# Binder edits against UPF0310 protein CSQ89_01325

The target was the bacterial UPF0310 protein CSQ89_01325.

Target sequence: MRYWIGVVSHDHVLRGITGGFCQLCHGKSGPLGRMEPGDWLIYYSPSEHMGEAGSCQRFTAIGQIQDADAYPVEINADTYYRRNVAYRPCREVPVRPMIEQLTFIRNKQRWGAAFRFGHLEIGQNDFELIARAMLDAAPSAIEPDTHRN

Starting minibinder: SERPRRLRAAADELFDKIEAGEATSEERAELLALHFMLARELKDSNDPADRIVYDAILRFLVYRYRPGIDSVEDILKMTDEEFLAAARKRVAEQ

Computed backbone of the complex, before any changes:
Amino acid sequence: MRYWIGVVSHDHVLRGITGGFCQLCHGKSGPLGRMEPGDWLIYYSPSEHMGEAGSCQRFTAIGQIQDADAYPVEINADTYYRRNVAYRPCREVPVRPMIEQLTFIRNKQRWGAAFRFGHLEIGQNDFELIARAMLDAAPSAIEPDTHRN
Amino acid sequence: SERPRRLRAAADELFDKIEAGEATSEERAELLALHFMLARELKDSNDPADRIVYDAILRFLVYRYRPGIDSVEDILKMTDEEFLAAARKRVAEQ
């Protein structure tokens, strides 16, 4: 079981949740091919929309890869690749309070560099730190979030 | 169950148009309104997938409209017309 971060604007995270899928690095198949069914994916959103510098800076979704293979979709004559994700109920968590504790962030003064390429693998300890903050419990013991209105 | 499917399909189609760089300011505001209407249609659903979508929409809308709308409860009180007007104003400020 491996643990991944995808770097996706908050609005694209919402689109993926409504569709039950992930799409990474502008719809490329390569990043998707690295993940296996059952792997965990956490979204980091630097911004609310693409092109808005720093307007979000939160972990915004968490789920598990469900399917064995990426599948193509056509959008305006371009091919994009997706994989299905079982998203979990979660809270959004700011990155800044966690920077000093996250070992995959090697340069604490320039922590944004860790998210530069849009998709990265992280260690289990870093995953558990983020997942606990988002889910209140270890992933194997996660209770569904029941929102009250 | 027909209305939530139609709203989701409309929102997805409009999002994809925005992604392609072809959407007008009015269409960007309409997407926000479609998400709002979808969330209202899903509010009382017991389907676990609908609960995830509902929660995600509300988190996005609350953040998007700060500081003008401070809570989920404030959003859920609005009529469709009130929300669309707010969405148009917010998009125009960008």

Every structure and binding outcome here came from computation, not from experiment.

## Step 1: Y54S and D55E

On binder helix 3, Tyr54 had no steady target contact, and Asp55 only grazed target Cys90. Versus the starting design, the double variant was predicted to be the stronger binder, and it became the baseline.

Ser54 stayed off the target, while Glu55 packed against target Pro89. The pose shifted, and binder His35 replaced binder Asp12 in hydrogen bonding to target Thr18. Glutamate's longer reach may have helped, but neither edit was tried alone.

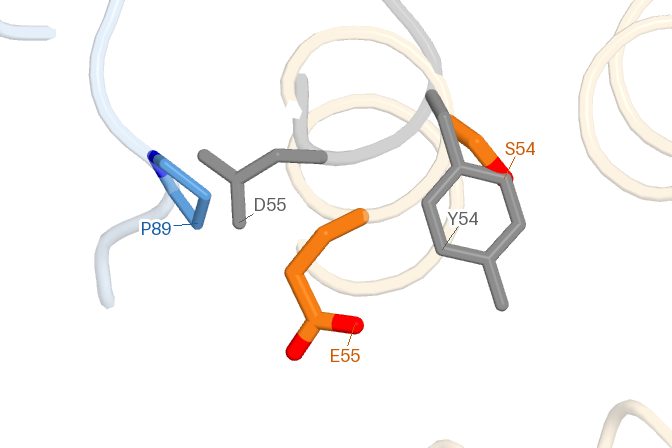
Y54S and D55E with target Pro89, the old binder laid onto the new pose, with old side chains gray, new ones orange and target residues blue. These views use one predicted model apiece and draw its polar contacts as dashes; the text goes by what most predictions agree on, which may be fewer bonds.

## Step 2: E19L

Glu19, on binder helix 1, hydrogen bonded to target His12 and formed a salt bridge with target Arg15. Predicted affinity stayed about level, and the baseline stood.

Leu19 rested against target Ile75 and Tyr80, so new hydrophobic contact may have offset the lost polar bonds.

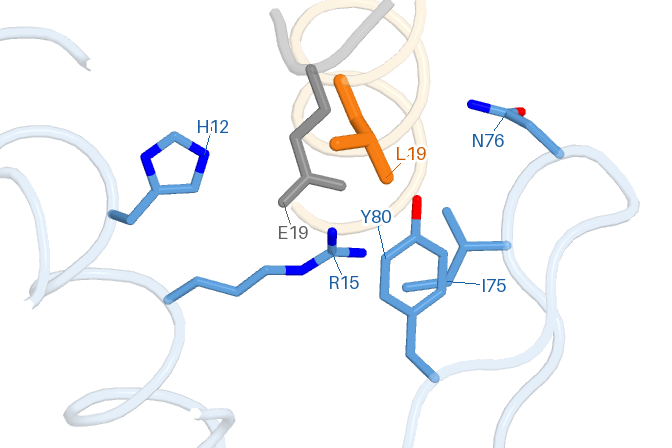
E19L with target His12, Arg15, Ile75 and Tyr80.

## Step 3: R8Q

Arg8, on binder helix 1, hydrogen bonded to the backbone of target Thr18. Owing to R8Q, the modelled complex weakened greatly, and the edit was dropped.

In a shifted pose, Gln8 hydrogen bonded to target Arg106, and binder Asp16 and His35 lost their bonds to target Arg15 and Thr18. Glutamine was perhaps too short to anchor the helix as arginine had.

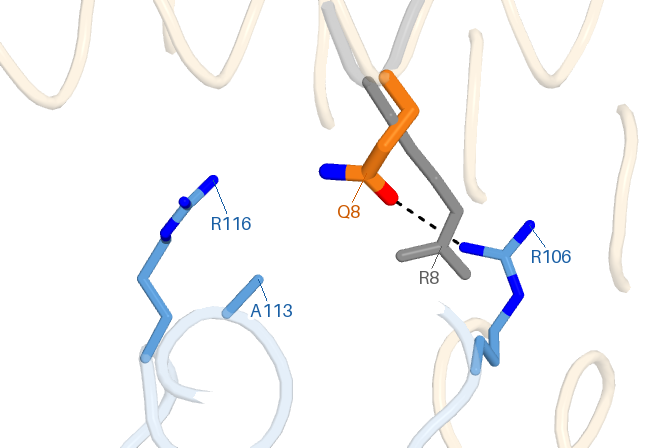
R8Q with target Arg106, Ala113 and Arg116, the old binder laid onto the new pose.

## Step 4: R8L

Binder Arg8, with its bond to target Thr18, was next exchanged for leucine. The change seemed to hurt predicted binding badly, and Arg8 stayed.

No reliable pose emerged. Leucine's side chain cannot donate a hydrogen bond, so loss of the same anchor was a plausible cause.

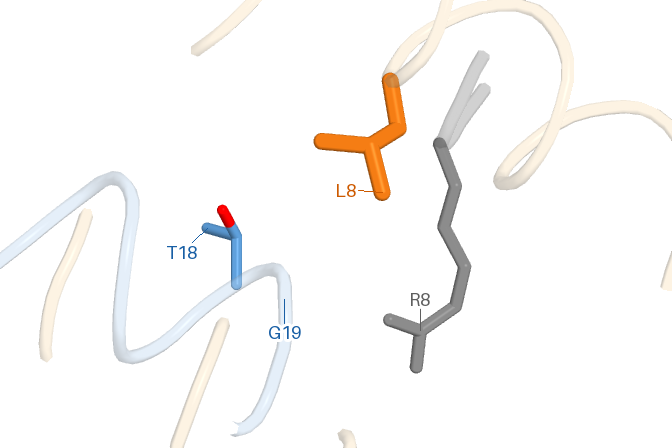
R8L with target Thr18 and Gly19.

## Step 5: Y63R

Tyr63, on binder helix 3, lay against target Arg91 and Glu92. Y63R rendered the binder far weaker in prediction and was set aside.

Arg63 formed salt bridges with target Glu48 and Glu92 but sat close to the positive target Arg58, and binder His35 lost its hold on target Thr18. Repulsion and lost ring packing probably outweighed the new bridges.

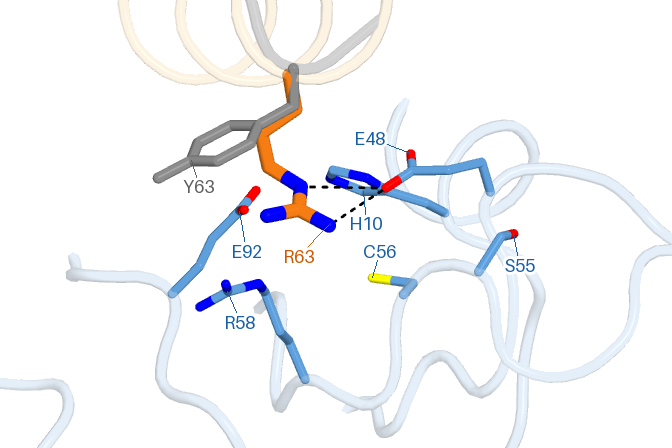
Y63R with target Glu48, Arg58 and Glu92, the old binder laid onto the new pose.

## Step 6: I57L

Ile57, on binder helix 3, packed against target Thr18. Versus the baseline, the I57L variant was predicted to bind far more weakly, so Ile57 remained.

Leu57 touched target Leu14 as well as Thr18, but binder Phe15 and Ala56 lost contact with target Leu14 and Pro89, respectively. Moving the side chain's branch point apparently disturbed the surrounding fit.

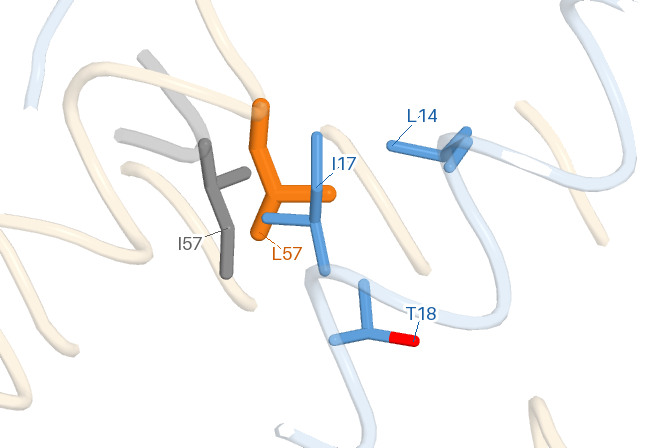
I57L with target Leu14, Ile17 and Thr18.

## Step 7: D12E

Asp12, on binder helix 1, scarcely reached target Arg15. Predicted affinity went up, and D12E joined the baseline.

Glu12 formed a salt bridge with that arginine. One extra methylene probably brought the same negative charge within pairing distance.

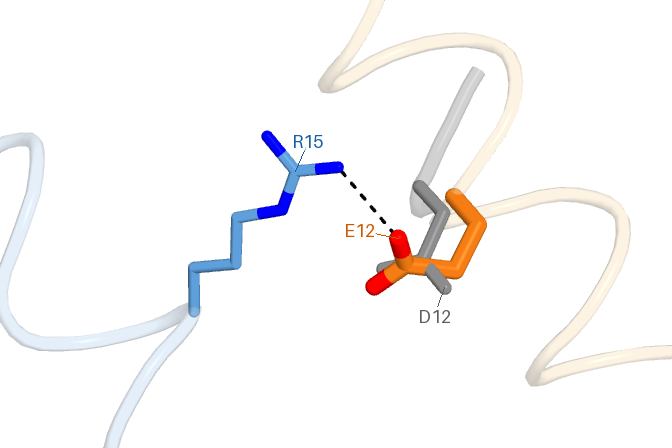
D12E with target Arg15.

## Step 8: F15A and Y63R

Phe15, on binder helix 1, covered target Leu14 and Arg15, while binder Tyr63 met target Arg91 and Glu92. Owing to the pair of edits, the modelled complex weakened sharply, and neither was kept.

Ala15 retained only target Arg15, and Arg63 formed a salt bridge with target Glu92. Losing both rings likely cost packing, but Y63R had already been damaging alone, so the effect of F15A remained unknown.

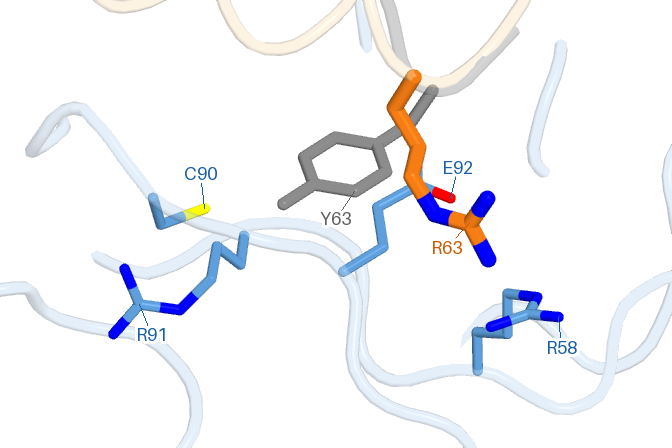
Y63R with target Arg58, Arg91 and Glu92.

## Step 9: D16W

Asp16, on binder helix 1, formed a salt bridge with target Arg15. The D16W change seemed to hurt predicted binding severely and was discarded.

Trp16 lay against target Glu74 and Ile75. This packing apparently could not replace the charge pair.

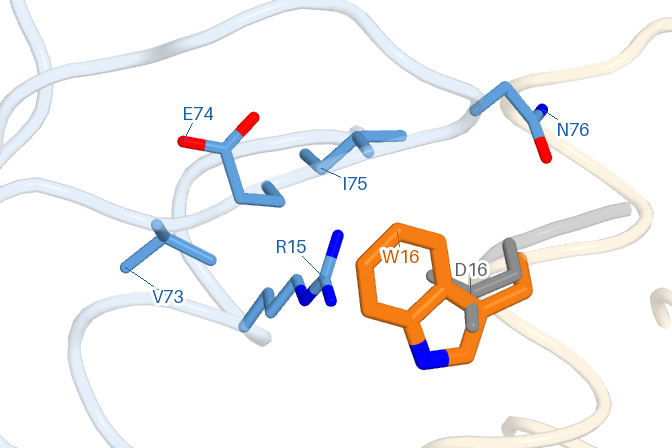
D16W with target Arg15, Glu74 and Ile75.

## Step 10: R59M and F60I

On binder helix 3, Arg59 touched target Pro89 and Cys90 and paired with target Asp136, close to the like charge of target Arg91. Binder Phe60 covered target His10, Val13 and Leu14. The edits rendered the binder weaker in prediction, and both were dropped.

Met59 packed along target Pro89, Cys90 and Arg91, and Ile60 against target Leu14 and Ile17. The lost salt bridge, the lost ring or both could have been responsible.

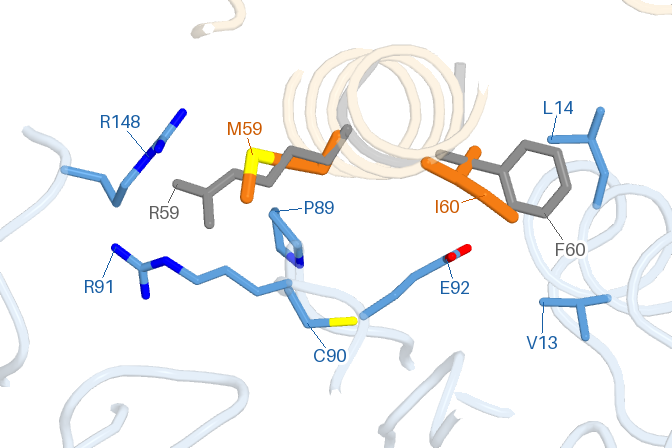
R59M and F60I with target Val13, Leu14, Pro89, Cys90 and Arg91.

## Step 11: E55F

Binder Glu55 rested on target Pro89. Versus the baseline, the E55F variant was predicted to be about as good a binder, and Glu55 stayed.

Phe55 met the same proline, while binder Ile52 lost contact with it. The position apparently did not need a charge.

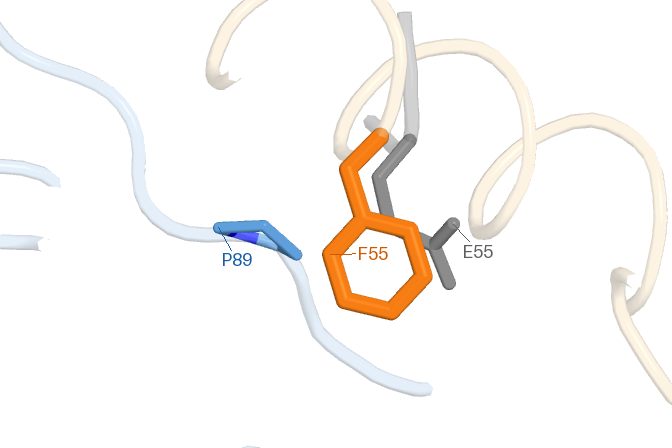
E55F with target Pro89.

## Step 12: A20L

Ala20, on binder helix 1, just brushed target Asn76. Predicted affinity was essentially flat, leaving the baseline unchanged.

Leu20 packed against that asparagine, but a hydrophobic group probably gained little from so polar a partner.

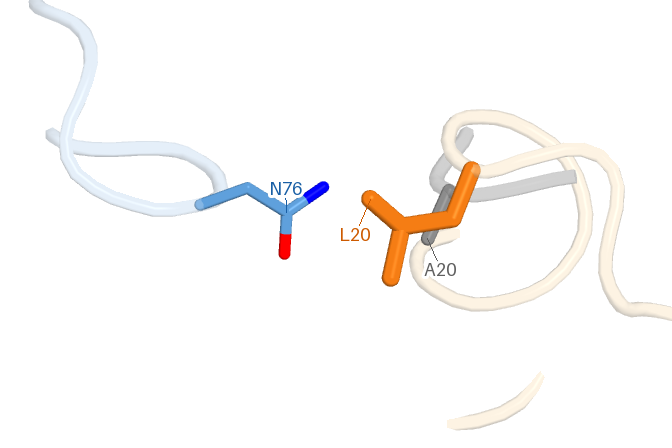
A20L with target Asn76.

## Step 13: E55M

Binder Glu55, still against target Pro89, was replaced by methionine. With E55M, the modelled complex held about as before, and the edit was not adopted.

Met55 kept the proline contact, and binder Ile52 again lost it. Several longer side chains seemed to serve equally here.

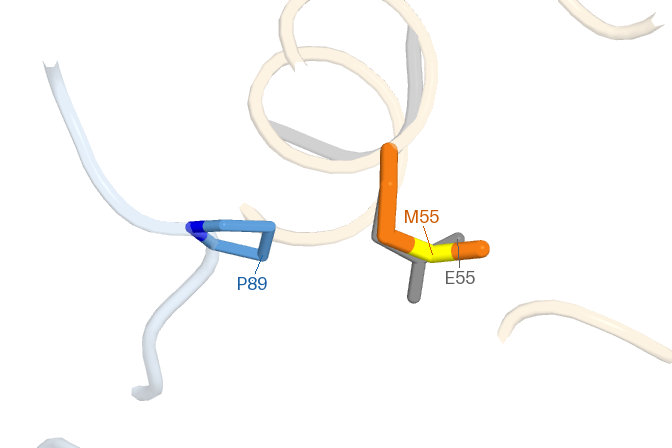
E55M with target Pro89.

## Step 14: I52R

Ile52, on binder helix 3, also leaned on target Pro89. The I52R change seemed to do little to predicted binding, so the baseline stood.

Arg52 only skimmed target Ala86, Tyr87 and Pro89. Either the old packing mattered little, or new salt bridges elsewhere, such as binder Arg64 with target Glu92, compensated.

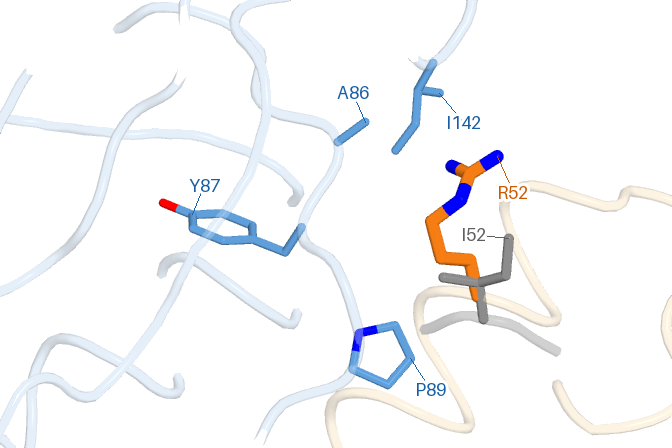
I52R with target Ala86, Tyr87 and Pro89.

## Step 15: R28T and Y63K

Arg28, on binder helix 2, grazed target His49, and binder Tyr63 packed against target Arg91 and Glu92. Together the edits rendered predicted binding weaker, and neither was carried forward.

Neither Thr28 nor Lys63 held a steady target contact. Lost tyrosine packing would agree with step 5, although this step did not isolate it.

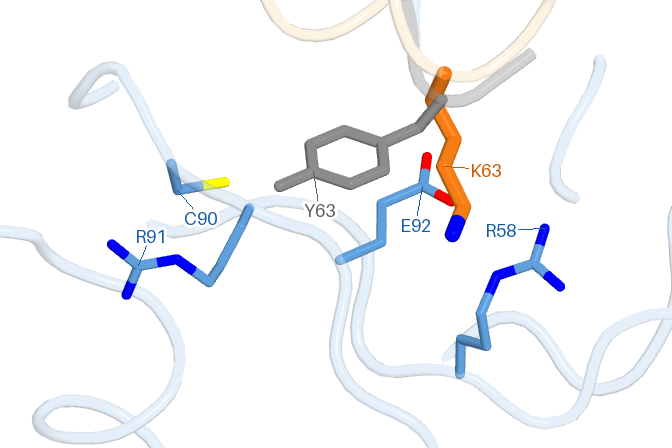
Y63K with target Arg58, Arg91 and Glu92.

## Step 16: H35W

His35, on binder helix 2, touched target Leu14 and Thr18 and hydrogen bonded to the latter. Versus the baseline, the H35W variant was predicted to be the weaker binder, so His35 remained.

Trp35 kept only target Leu14, and in the shifted pose binder Glu55 and Ala56 left target Pro89. The larger ring probably could not fit while preserving the hydrogen bond.

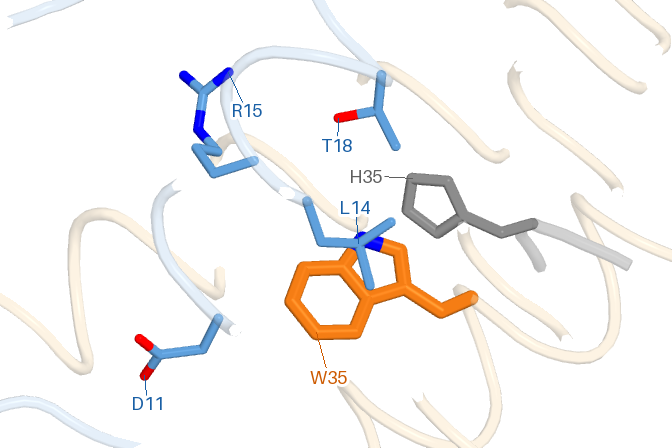
H35W with target Asp11, Leu14, Arg15 and Thr18.

## Step 17: Y65M

Tyr65, on binder helix 3, made no lasting contact with the target. Predicted affinity rose, and Y65M entered the baseline.

Met65 made none either, so the contacts did not explain the gain.

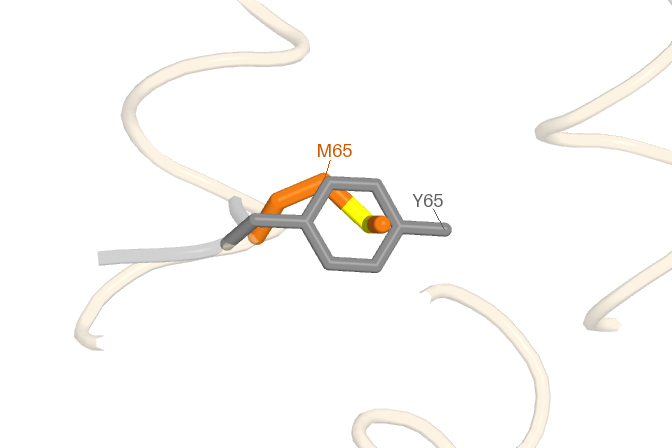
Y65M, with no target residue close enough to be drawn.

## Step 18: D47R

Asp47, in a binder loop, had no steady partner on the target. With D47R, the modelled complex stayed about as strong, and the baseline was retained.

Arg47 also lacked a steady partner, which probably explained why reversing the charge mattered little.

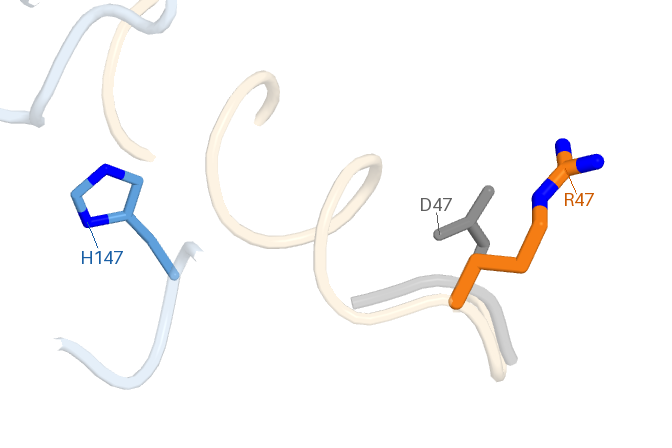
D47R with target His147.

## The design with D12E, Y54S, D55E and Y65M

The best design overall came from step 17. It carried these four edits and was predicted to bind far better than the start, with a confidently modelled interface.

Final sequence: SERPRRLRAAAEELFDKIEAGEATSEERAELLALHFMLARELKDSNDPADRIVSEAILRFLVYRMRPGIDSVEDILKMTDEEFLAAARKRVAEQ

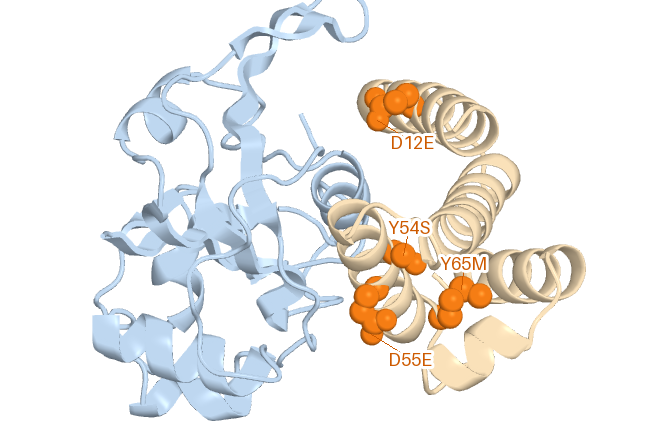
The final complex, target pale blue and binder pale orange, with side chains that differ from the start as orange spheres.

## What this target wants from a binder

Along the target helix bearing Leu14, Arg15 and Thr18, the predictions favored polar groups with suitable reach. Binder Arg8 and His35 hydrogen bonded to target Thr18, and the acidic binder residues Glu12 and Asp16 paired with target Arg15. Hydrophobic packing came from the binder's beta-branched Ile57 and aromatic Phe15 and Phe60, though neither ring was tested alone.

Along the target loop from Pro89 to Glu92, they favored an aromatic Tyr63 on the binder, and possibly its Arg59. Binder position 55 accepted glutamate, phenylalanine or methionine, and positions 19, 20, 47 and 52 tolerated the edits tried. Binder Met65 was favored without any steady target contact.

The predictions argued against shortening binder Arg8, putting tryptophan at 16 or 35, leucine at 57 or a positive charge at 63. Overall, they favored keeping these established bonds and close fits over trading them for new contacts.